Scientist: The target is a hydrogenase maturation factor from Sulfolobaceae, or possibly one domain of it. Its site combines largely hydrophobic strands with neighboring loops, and our starting design is a helical minibinder of 74 residues.

The target sequence is: MCISFPAKVVSVQEFIVFVDYGNNVIEPVISNVDDLKPGDYVVVSYGMIMEKITEEEYNEMVRYSQELAQVLNHE

The starting binder is: SRLFLIRVVKQNVYNILDLAKKDRRMFRKHKRIFKKLYRRIMKYLRDNPEEEDEELEEELEELKRLYRILMANP

The two are predicted to dock like this:
């Protein structure tokens, strides 16, 4: 299964979008999505922004990722 | 910078090629999306030339080579 990561847009520089995956590490990704603004929430897959998402969707994805990480660390 | 952009795009080619080893359906999806993005980026670079820079030219030629390898993978 392809792994997609929720992220928050920090800044946009033409085709490069700097995102934060919630760990305060800002990483550059490339985007097919127009009109992104700082504060927007997105899904990243293999270094590309796949879509813009809502804050609720972002929060759900972050929570799921944290739960999965806990399972893998204990199992 | 143009050089930073090219390097980020090159990394995306490597990521997608690696995906081909793991999931062919997702590889084809990412390849299709990347192809559209690559074309937009190449048009942008062509339309906004910078002063001659040997390193930039080398990186751009390598990106074009990697792109051909990516597109050759069904």
């Amino acid at each position: 299964m392809c792994i997609s990561f929720p992220a928050k847009v920090v800044s946009v520089q033409e085709f490069i979008v700097f995102v934060d995956y919630g760990n305060n590490v800002i990483e550059p990704v490339i985007s097919n999505v127009d009109d992104l603004k700082p504060g927007d929430y997105v899904v990243v897959s293999y270094g590309m922004i796949m879509e813009k998402i809502t804050e609720e969707e972002y929060n759900e994805m972050v929570r799921y990722s944290q739960e999965l990480a806990q399972v893998l660390n204990h199992e | 910078s143009r050089l930073f952009l090219i390097r980020v795009v090159k990394q995306n080619v490597y990521n997608i090629l690696d995906l081909a080893k793991k999931d062919r359906r997702m590889f084809r999806k990412h390849k299709r999306i990347f192809k559209k993005l690559y074309r937009r980026i190449m048009k942008y670079l062509r339309d906004n030339p910078e002063e001659e820079d040997e390193e930039l030219e080398e990186e751009l030629e390598e990106l074009k080579r990697l792109y051909r390898i990516l597109m050759a993978n069904p």

How do they meet?

Colleague: The binder's first two helices lie across the target's Phe15, Ile16, Ile30, Tyr46 and Met48, with its polar Asn32 and Asp34 alongside. All structures and binding effects here are computed predictions, not laboratory measurements.

Scientist: Let's call the best design so far the parent and compare each mutant with it. What does the replacement Asn12Leu do?

Colleague: Asn12, in the binder's first helix, rests against target Ile30. With leucine, predicted binding is weaker. Leu12 adds target Gly47 and Met48, but binder Val8 and Phe34 lose contacts, suggesting that it disturbs the surrounding fit.

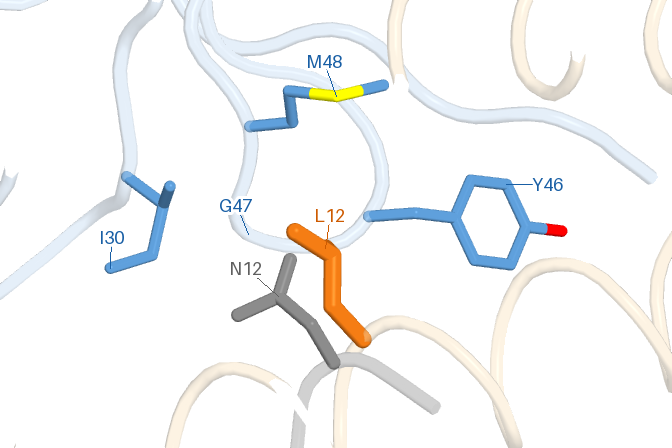
Asn12Leu beside target Ile30, Gly47 and Met48, with the old side chain gray, the new one orange and target residues blue. Each close-up shows one of several predicted models, with close polar atoms joined by dashes; some don't hold up in repeat predictions, and the text doesn't count them.

Scientist: What about Phe4Leu with Leu5Phe?

Colleague: Early in the first helix, Phe4 touches target Ile16 and Pro28, while Leu5 touches target Phe15 and Ile16. Swapping them makes predicted binding far weaker, and no reliable bound arrangement emerges. Both positions remain hydrophobic, so shape probably matters, though neither replacement can be blamed alone.

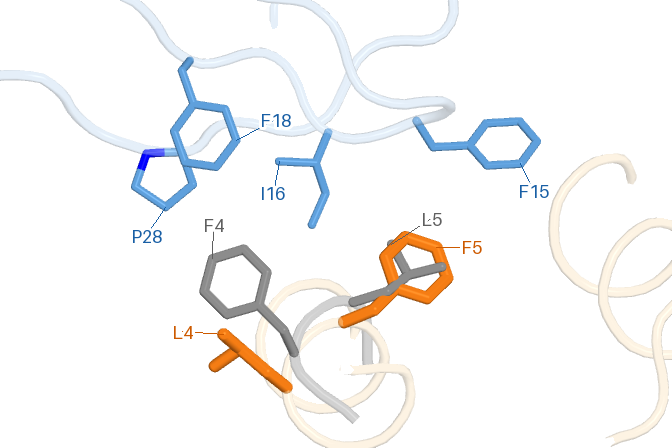
Phe4Leu and Leu5Phe near target Phe15, Ile16, Phe18 and Pro28.

Scientist: And Val9Leu with Ile33Lys?

Colleague: Val9 in the first helix grazes target Ile30, and Ile33 in the second lies against target Met48 and Met50. This mutant has weaker predicted binding. Leu9 now meets Ile30 fully and Lys33 still touches both methionines. Placing a charge against those nonpolar side chains may be the cost.

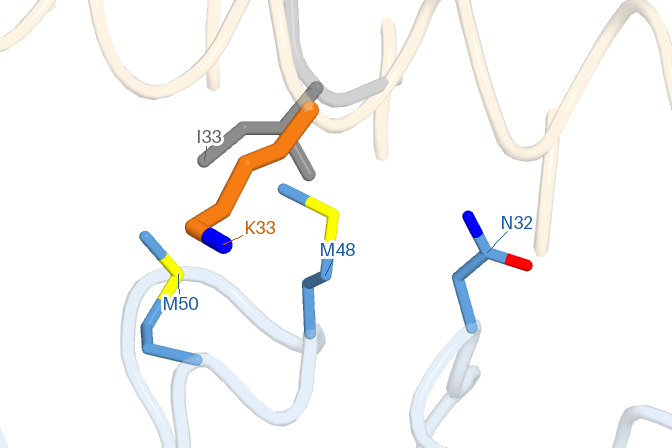
Ile33Lys with target Asn32, Met48 and Met50.

Scientist: How do Asn12His and Asn15Ala fare together?

Colleague: These first-helix asparagines touch target Ile30 and Tyr46, respectively. Predicted binding comes out weaker. The mutant's placement is too uncertain for contacts to explain why.

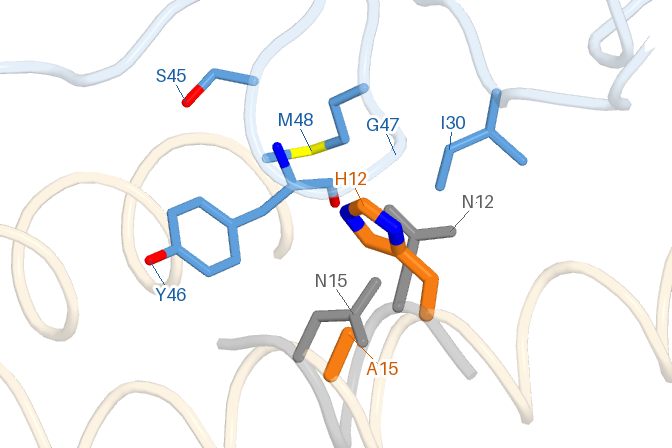
Asn12His and Asn15Ala near target Ile30, Tyr46 and Met48.

Scientist: What happens with Leu5Ile?

Colleague: Leu5 sits against target Phe15 and Ile16. Predicted binding is about the same, so the parent stays. Ile5 only brushes Ile16, and binder His30 and Phe34 lose some packing. A new hydrogen bond from binder Asn15 to the backbone of target Tyr46 may compensate.

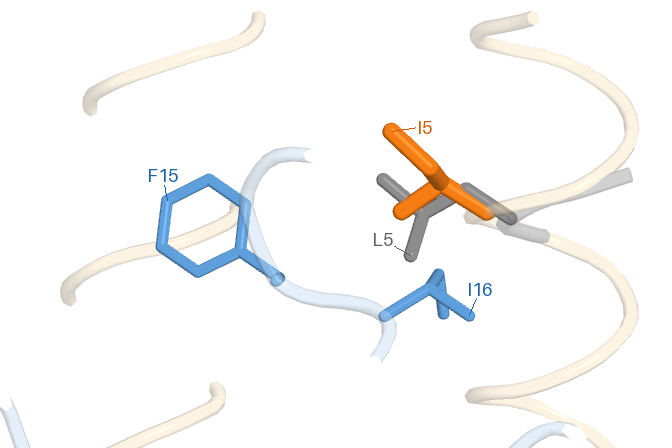
Leu5Ile beside target Phe15 and Ile16.

Scientist: And Ser1Gln with Arg40Gln?

Colleague: Ser1, at the binder's tip, has no lasting target contact. Arg40, in the second helix, leans on target Phe15 and forms a salt bridge with target Asp34. Predicted binding is essentially unchanged, and the parent is retained. Gln1 stays free, while Gln40 keeps Phe15 and hydrogen-bonds to target Asn32, perhaps making up for the lost salt bridge.

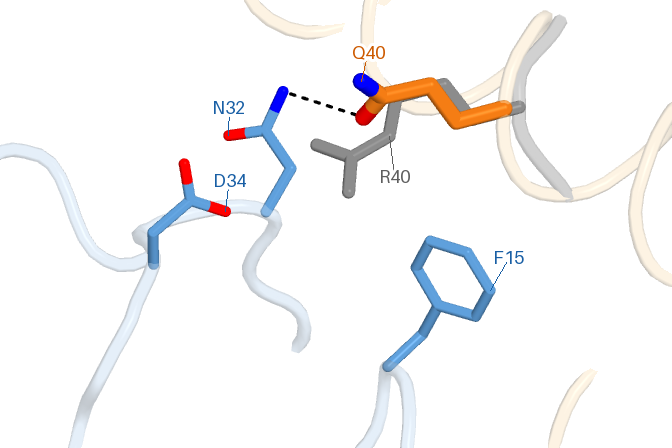
Arg40Gln with target Phe15, Asn32 and Asp34.

Scientist: Suppose Leu5Ile comes with Val8His?

Colleague: Leu5 contacts target Phe15 and Ile16, and Val8, a turn along, contacts target Ile16 and Ile30. The pair gives weaker predicted binding. Ile5 keeps only Ile16, His8 adds target Pro28, and binder His30, Phe34 and Leu37 lose contacts. Since Leu5Ile alone is neutral, the larger, more polar histidine is the likely misfit on this hydrophobic patch.

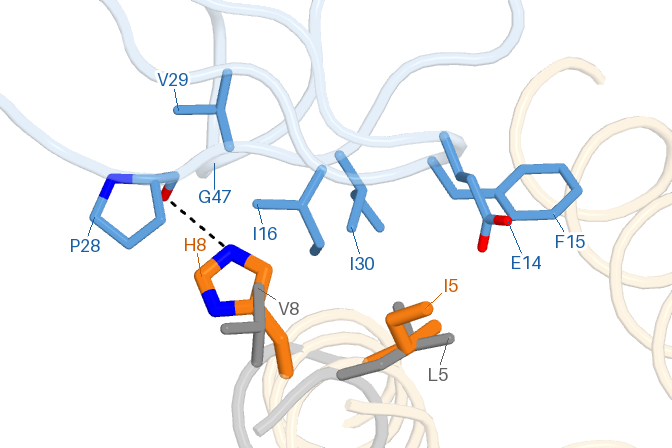
Leu5Ile and Val8His near target Phe15, Ile16, Pro28 and Ile30.

Scientist: What does Phe34Leu do?

Colleague: Phe34 extends from the second helix onto target Ile30 and Met48. Predicted binding is stronger, and this mutant becomes the parent. Leu34 touches only Met48. Binder His30 gives up packing against target Tyr46 and Met48 but gains a hydrogen bond to the backbone of target Ser45. The smaller side chain may let the helix settle differently.

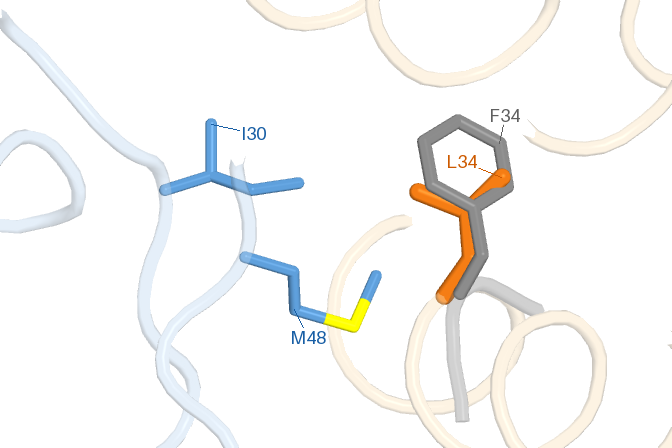
Phe34Leu beside target Ile30 and Met48.

Scientist: On that parent, what about Asn12Tyr with Leu19Trp?

Colleague: Asn12 touches target Ile30, and Leu19, farther along the first helix, touches target Tyr46. Here predicted binding is weaker. Tyr12 adds target Tyr46 and Met48, and Trp19 adds target Ile3. However, binder His30 loses its new backbone bond and binder Lys29 leaves target Met50, so the big rings may displace the second helix.

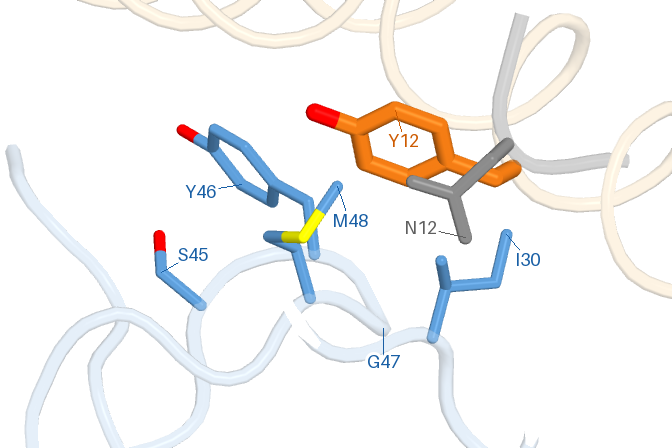
Asn12Tyr among target Ile30, Ser45, Tyr46 and Met48.

Scientist: And Asn12Phe by itself?

Colleague: Replacing the asparagine that meets target Ile30 leads to weaker predicted binding. Phe12 spreads over target Ile30, Tyr46, Gly47 and Met48, while binder Phe4 loses target Phe18 and binder Leu37 loses target Ser31. The local gain seems to cost packing elsewhere.

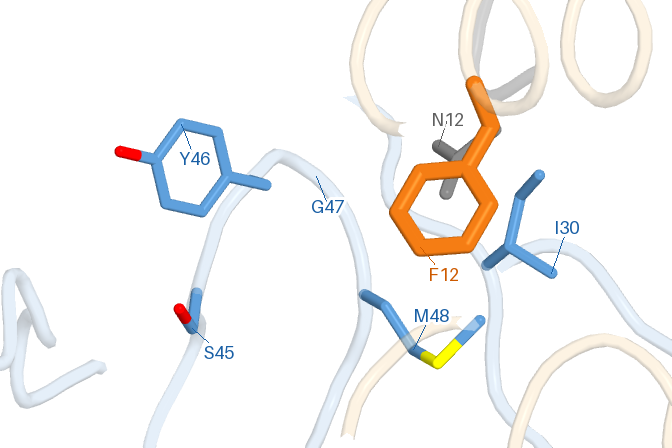
Asn12Phe with target Ile30, Tyr46, Gly47 and Met48.

Scientist: What comes of Arg2Asn with Leu70Val?

Colleague: Arg2 is in the first helix and Leu70 in the third, and neither consistently touches the target. Predicted binding becomes stronger, so both replacements join Leu34 in the parent. The new residues also stay off the target, yet binder Asn12 and Asn15 gain hydrogen bonds to the backbone of target Tyr46, while binder Tyr44 loses its bond to target Glu14. The effect is presumably indirect, and the contacts don't reveal its cause.

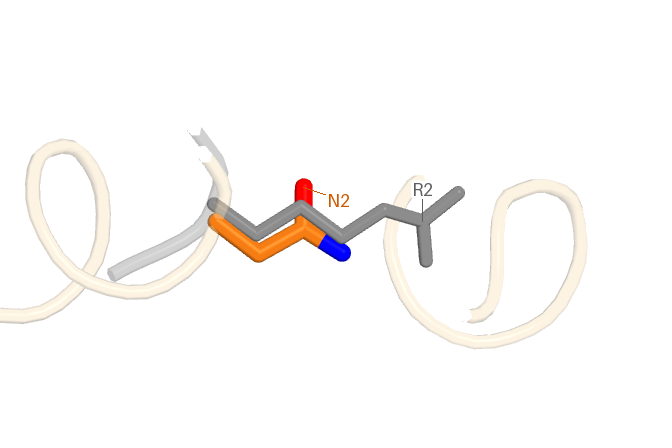
Arg2Asn, with no target residue near enough to draw.

Scientist: How about Val8Lys with Asn12Ile?

Colleague: In this parent, Val8 touches target Ile16. Asn12 contacts target Ile30 and Met48 and hydrogen-bonds to the target backbone at Tyr46 and Gly47. The mutant's predicted binding is weaker. Lys8 shifts to Ile30, and Ile12 lies against Ile30, Gly47 and Met48, but its side chain cannot hydrogen-bond. Binder Asn15 loses its backbone bond too. Both the missing bonds and the added charge could contribute.

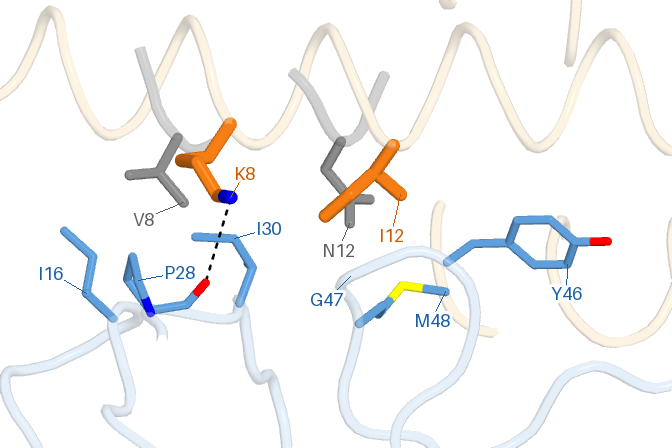
Val8Lys and Asn12Ile near target Ile16, Ile30, Gly47 and Met48.

Scientist: What does Asn12Phe do in this parent?

Colleague: It removes the amide that bonds to the backbone of target Tyr46 and Gly47. Predicted binding is far weaker. Phe12 touches target Tyr46 and Met48 but misses Ile30, and binder Asn15 again loses its backbone bond. The penalty may be larger now because there is more hydrogen bonding to lose.

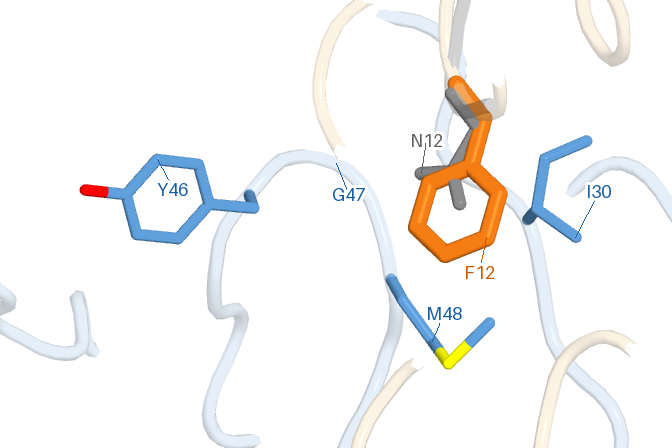
Asn12Phe beside target Ile30, Tyr46, Gly47 and Met48.

Scientist: And Asn12Tyr with Asp18Tyr?

Colleague: Asn12 holds those same backbone bonds, while Asp18, also in the first helix, just skims target Tyr46. The result is weaker predicted binding. Tyr12 covers target Ile30, Tyr46 and Met48 without the bonds, and Tyr18 finds no stable partner. Binder His30 also loses its bond to the backbone of target Ser45, so the extra packing apparently fails to repay the polar losses.

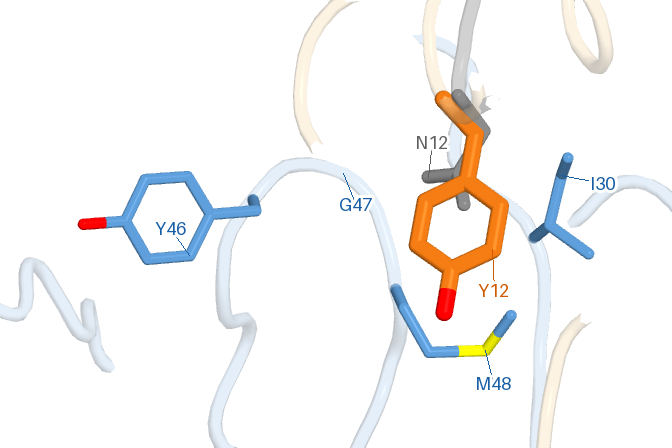
Asn12Tyr near target Ile30, Tyr46, Gly47 and Met48.

Scientist: What if Asn12Phe is paired with Leu34Phe?

Colleague: Asn12 has its backbone bonds and its contacts with target Ile30 and Met48, whereas Leu34 hardly reaches Met48. Together the replacements give stronger predicted binding, and both enter the parent. Phe12 covers target Ile30, Tyr46 and Met48, the restored Phe34 meets Ile30, and binder His30 regains Tyr46. Asn12Phe alone does much worse on the same parent, so its effect depends on position 34. Perhaps the two rings form a continuous hydrophobic surface that leucine cannot complete.

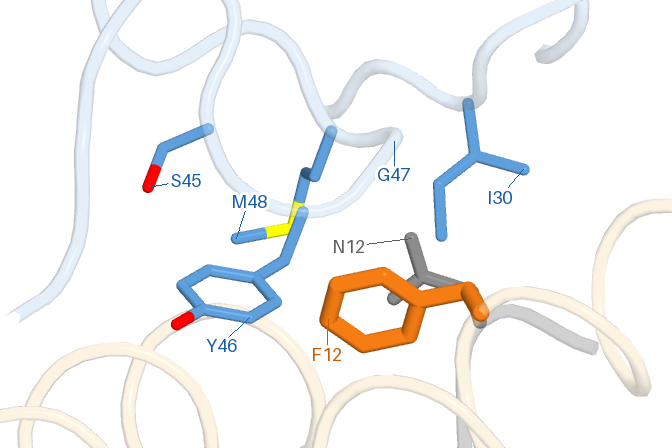
Asn12Phe among target Ile30, Ser45, Tyr46 and Met48.

Scientist: What about Arg40Phe?

Colleague: Arg40 now lies on target Phe15, hydrogen-bonds to the side chain and backbone of target Asn32, and pairs with target Asp34. With phenylalanine, predicted binding is far weaker, and the binder has no dependable placement. The likely reason is that the ring can supply none of those polar interactions.

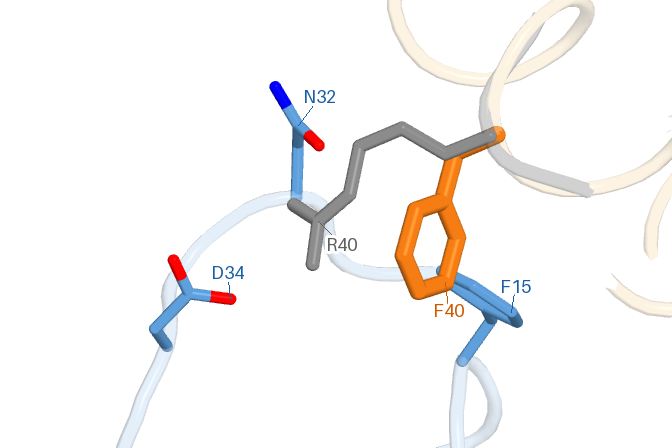
Arg40Phe laid onto the parent's pose, beside target Phe15, Asn32 and Asp34.

Scientist: And Phe12Asn with Arg40Lys?

Colleague: Phe12 covers target Ile30, Tyr46 and Met48, and Arg40 engages target Phe15, Asn32 and Asp34. Predicted binding turns out far weaker. Asn12 keeps Ile30 and bonds to the backbone of target Gly47. Lys40 holds Phe15 and Asn32 but, despite its charge, makes no salt bridge. Lost ring packing and lost arginine interactions may both matter, and this mutant cannot separate them.

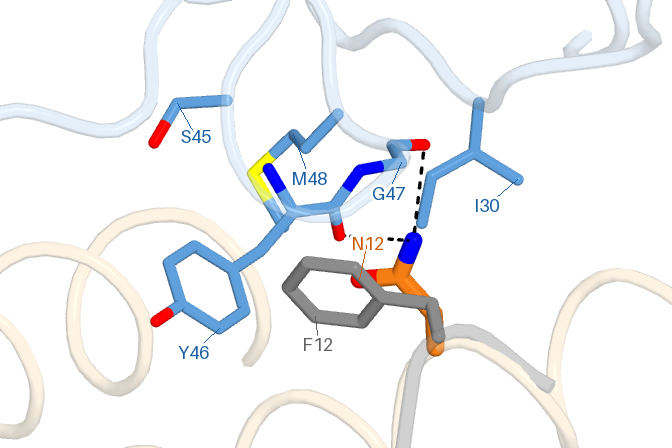
Phe12Asn with target Ile30, Tyr46, Gly47 and Met48.

Scientist: Which design is best overall?

Colleague: The one carrying Arg2Asn, Asn12Phe and Leu70Val, with position 34 back at its original phenylalanine. Its predicted binding is far stronger than the starting design's, and its interface is modelled with confidence.

Its sequence is: SNLFLIRVVKQFVYNILDLAKKDRRMFRKHKRIFKKLYRRIMKYLRDNPEEEDEELEEELEELKRLYRIVMANP

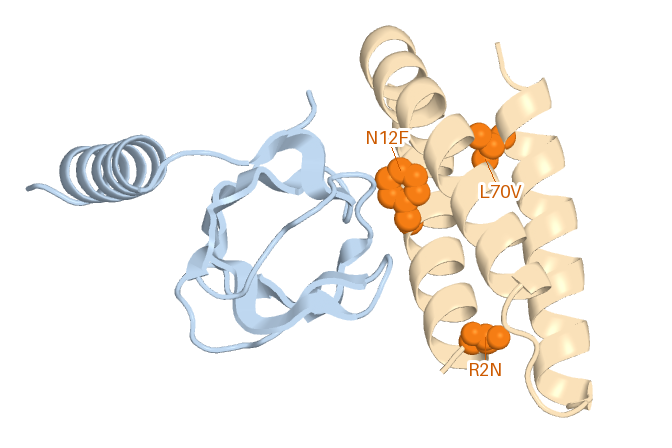
The final complex, with the target pale blue, the binder pale orange and side chains that differ from the start as orange spheres.

Scientist: So what does this target want from a binder?

Colleague: The predictions favor a closely fitted hydrophobic face. Binder Phe4, Leu5 and Val8 cover the area around target Ile16, binder Leu37, Ile41 and Tyr44 gather at target Phe15, and binder Ile33 meets target Met48 and Met50. Over target Ile30, they favor phenylalanines at binder positions 12 and 34 together. With leucine at 34, asparagine is preferred at 12.

They also favor polar anchors: binder Asn15 at the backbone of target Tyr46, binder His30 at target Ser45, and binder Arg40 at target Asn32 and Asp34, although glutamine is tolerated at 40 in the starting design. Positions outside the interface can help too.

They disfavor phenylalanine at 40, swapping residues 4 and 5, and a large ring at 12 without Phe34. Histidine or lysine at 8 and lysine at 33 also look unfavorable, though each appears only alongside another replacement.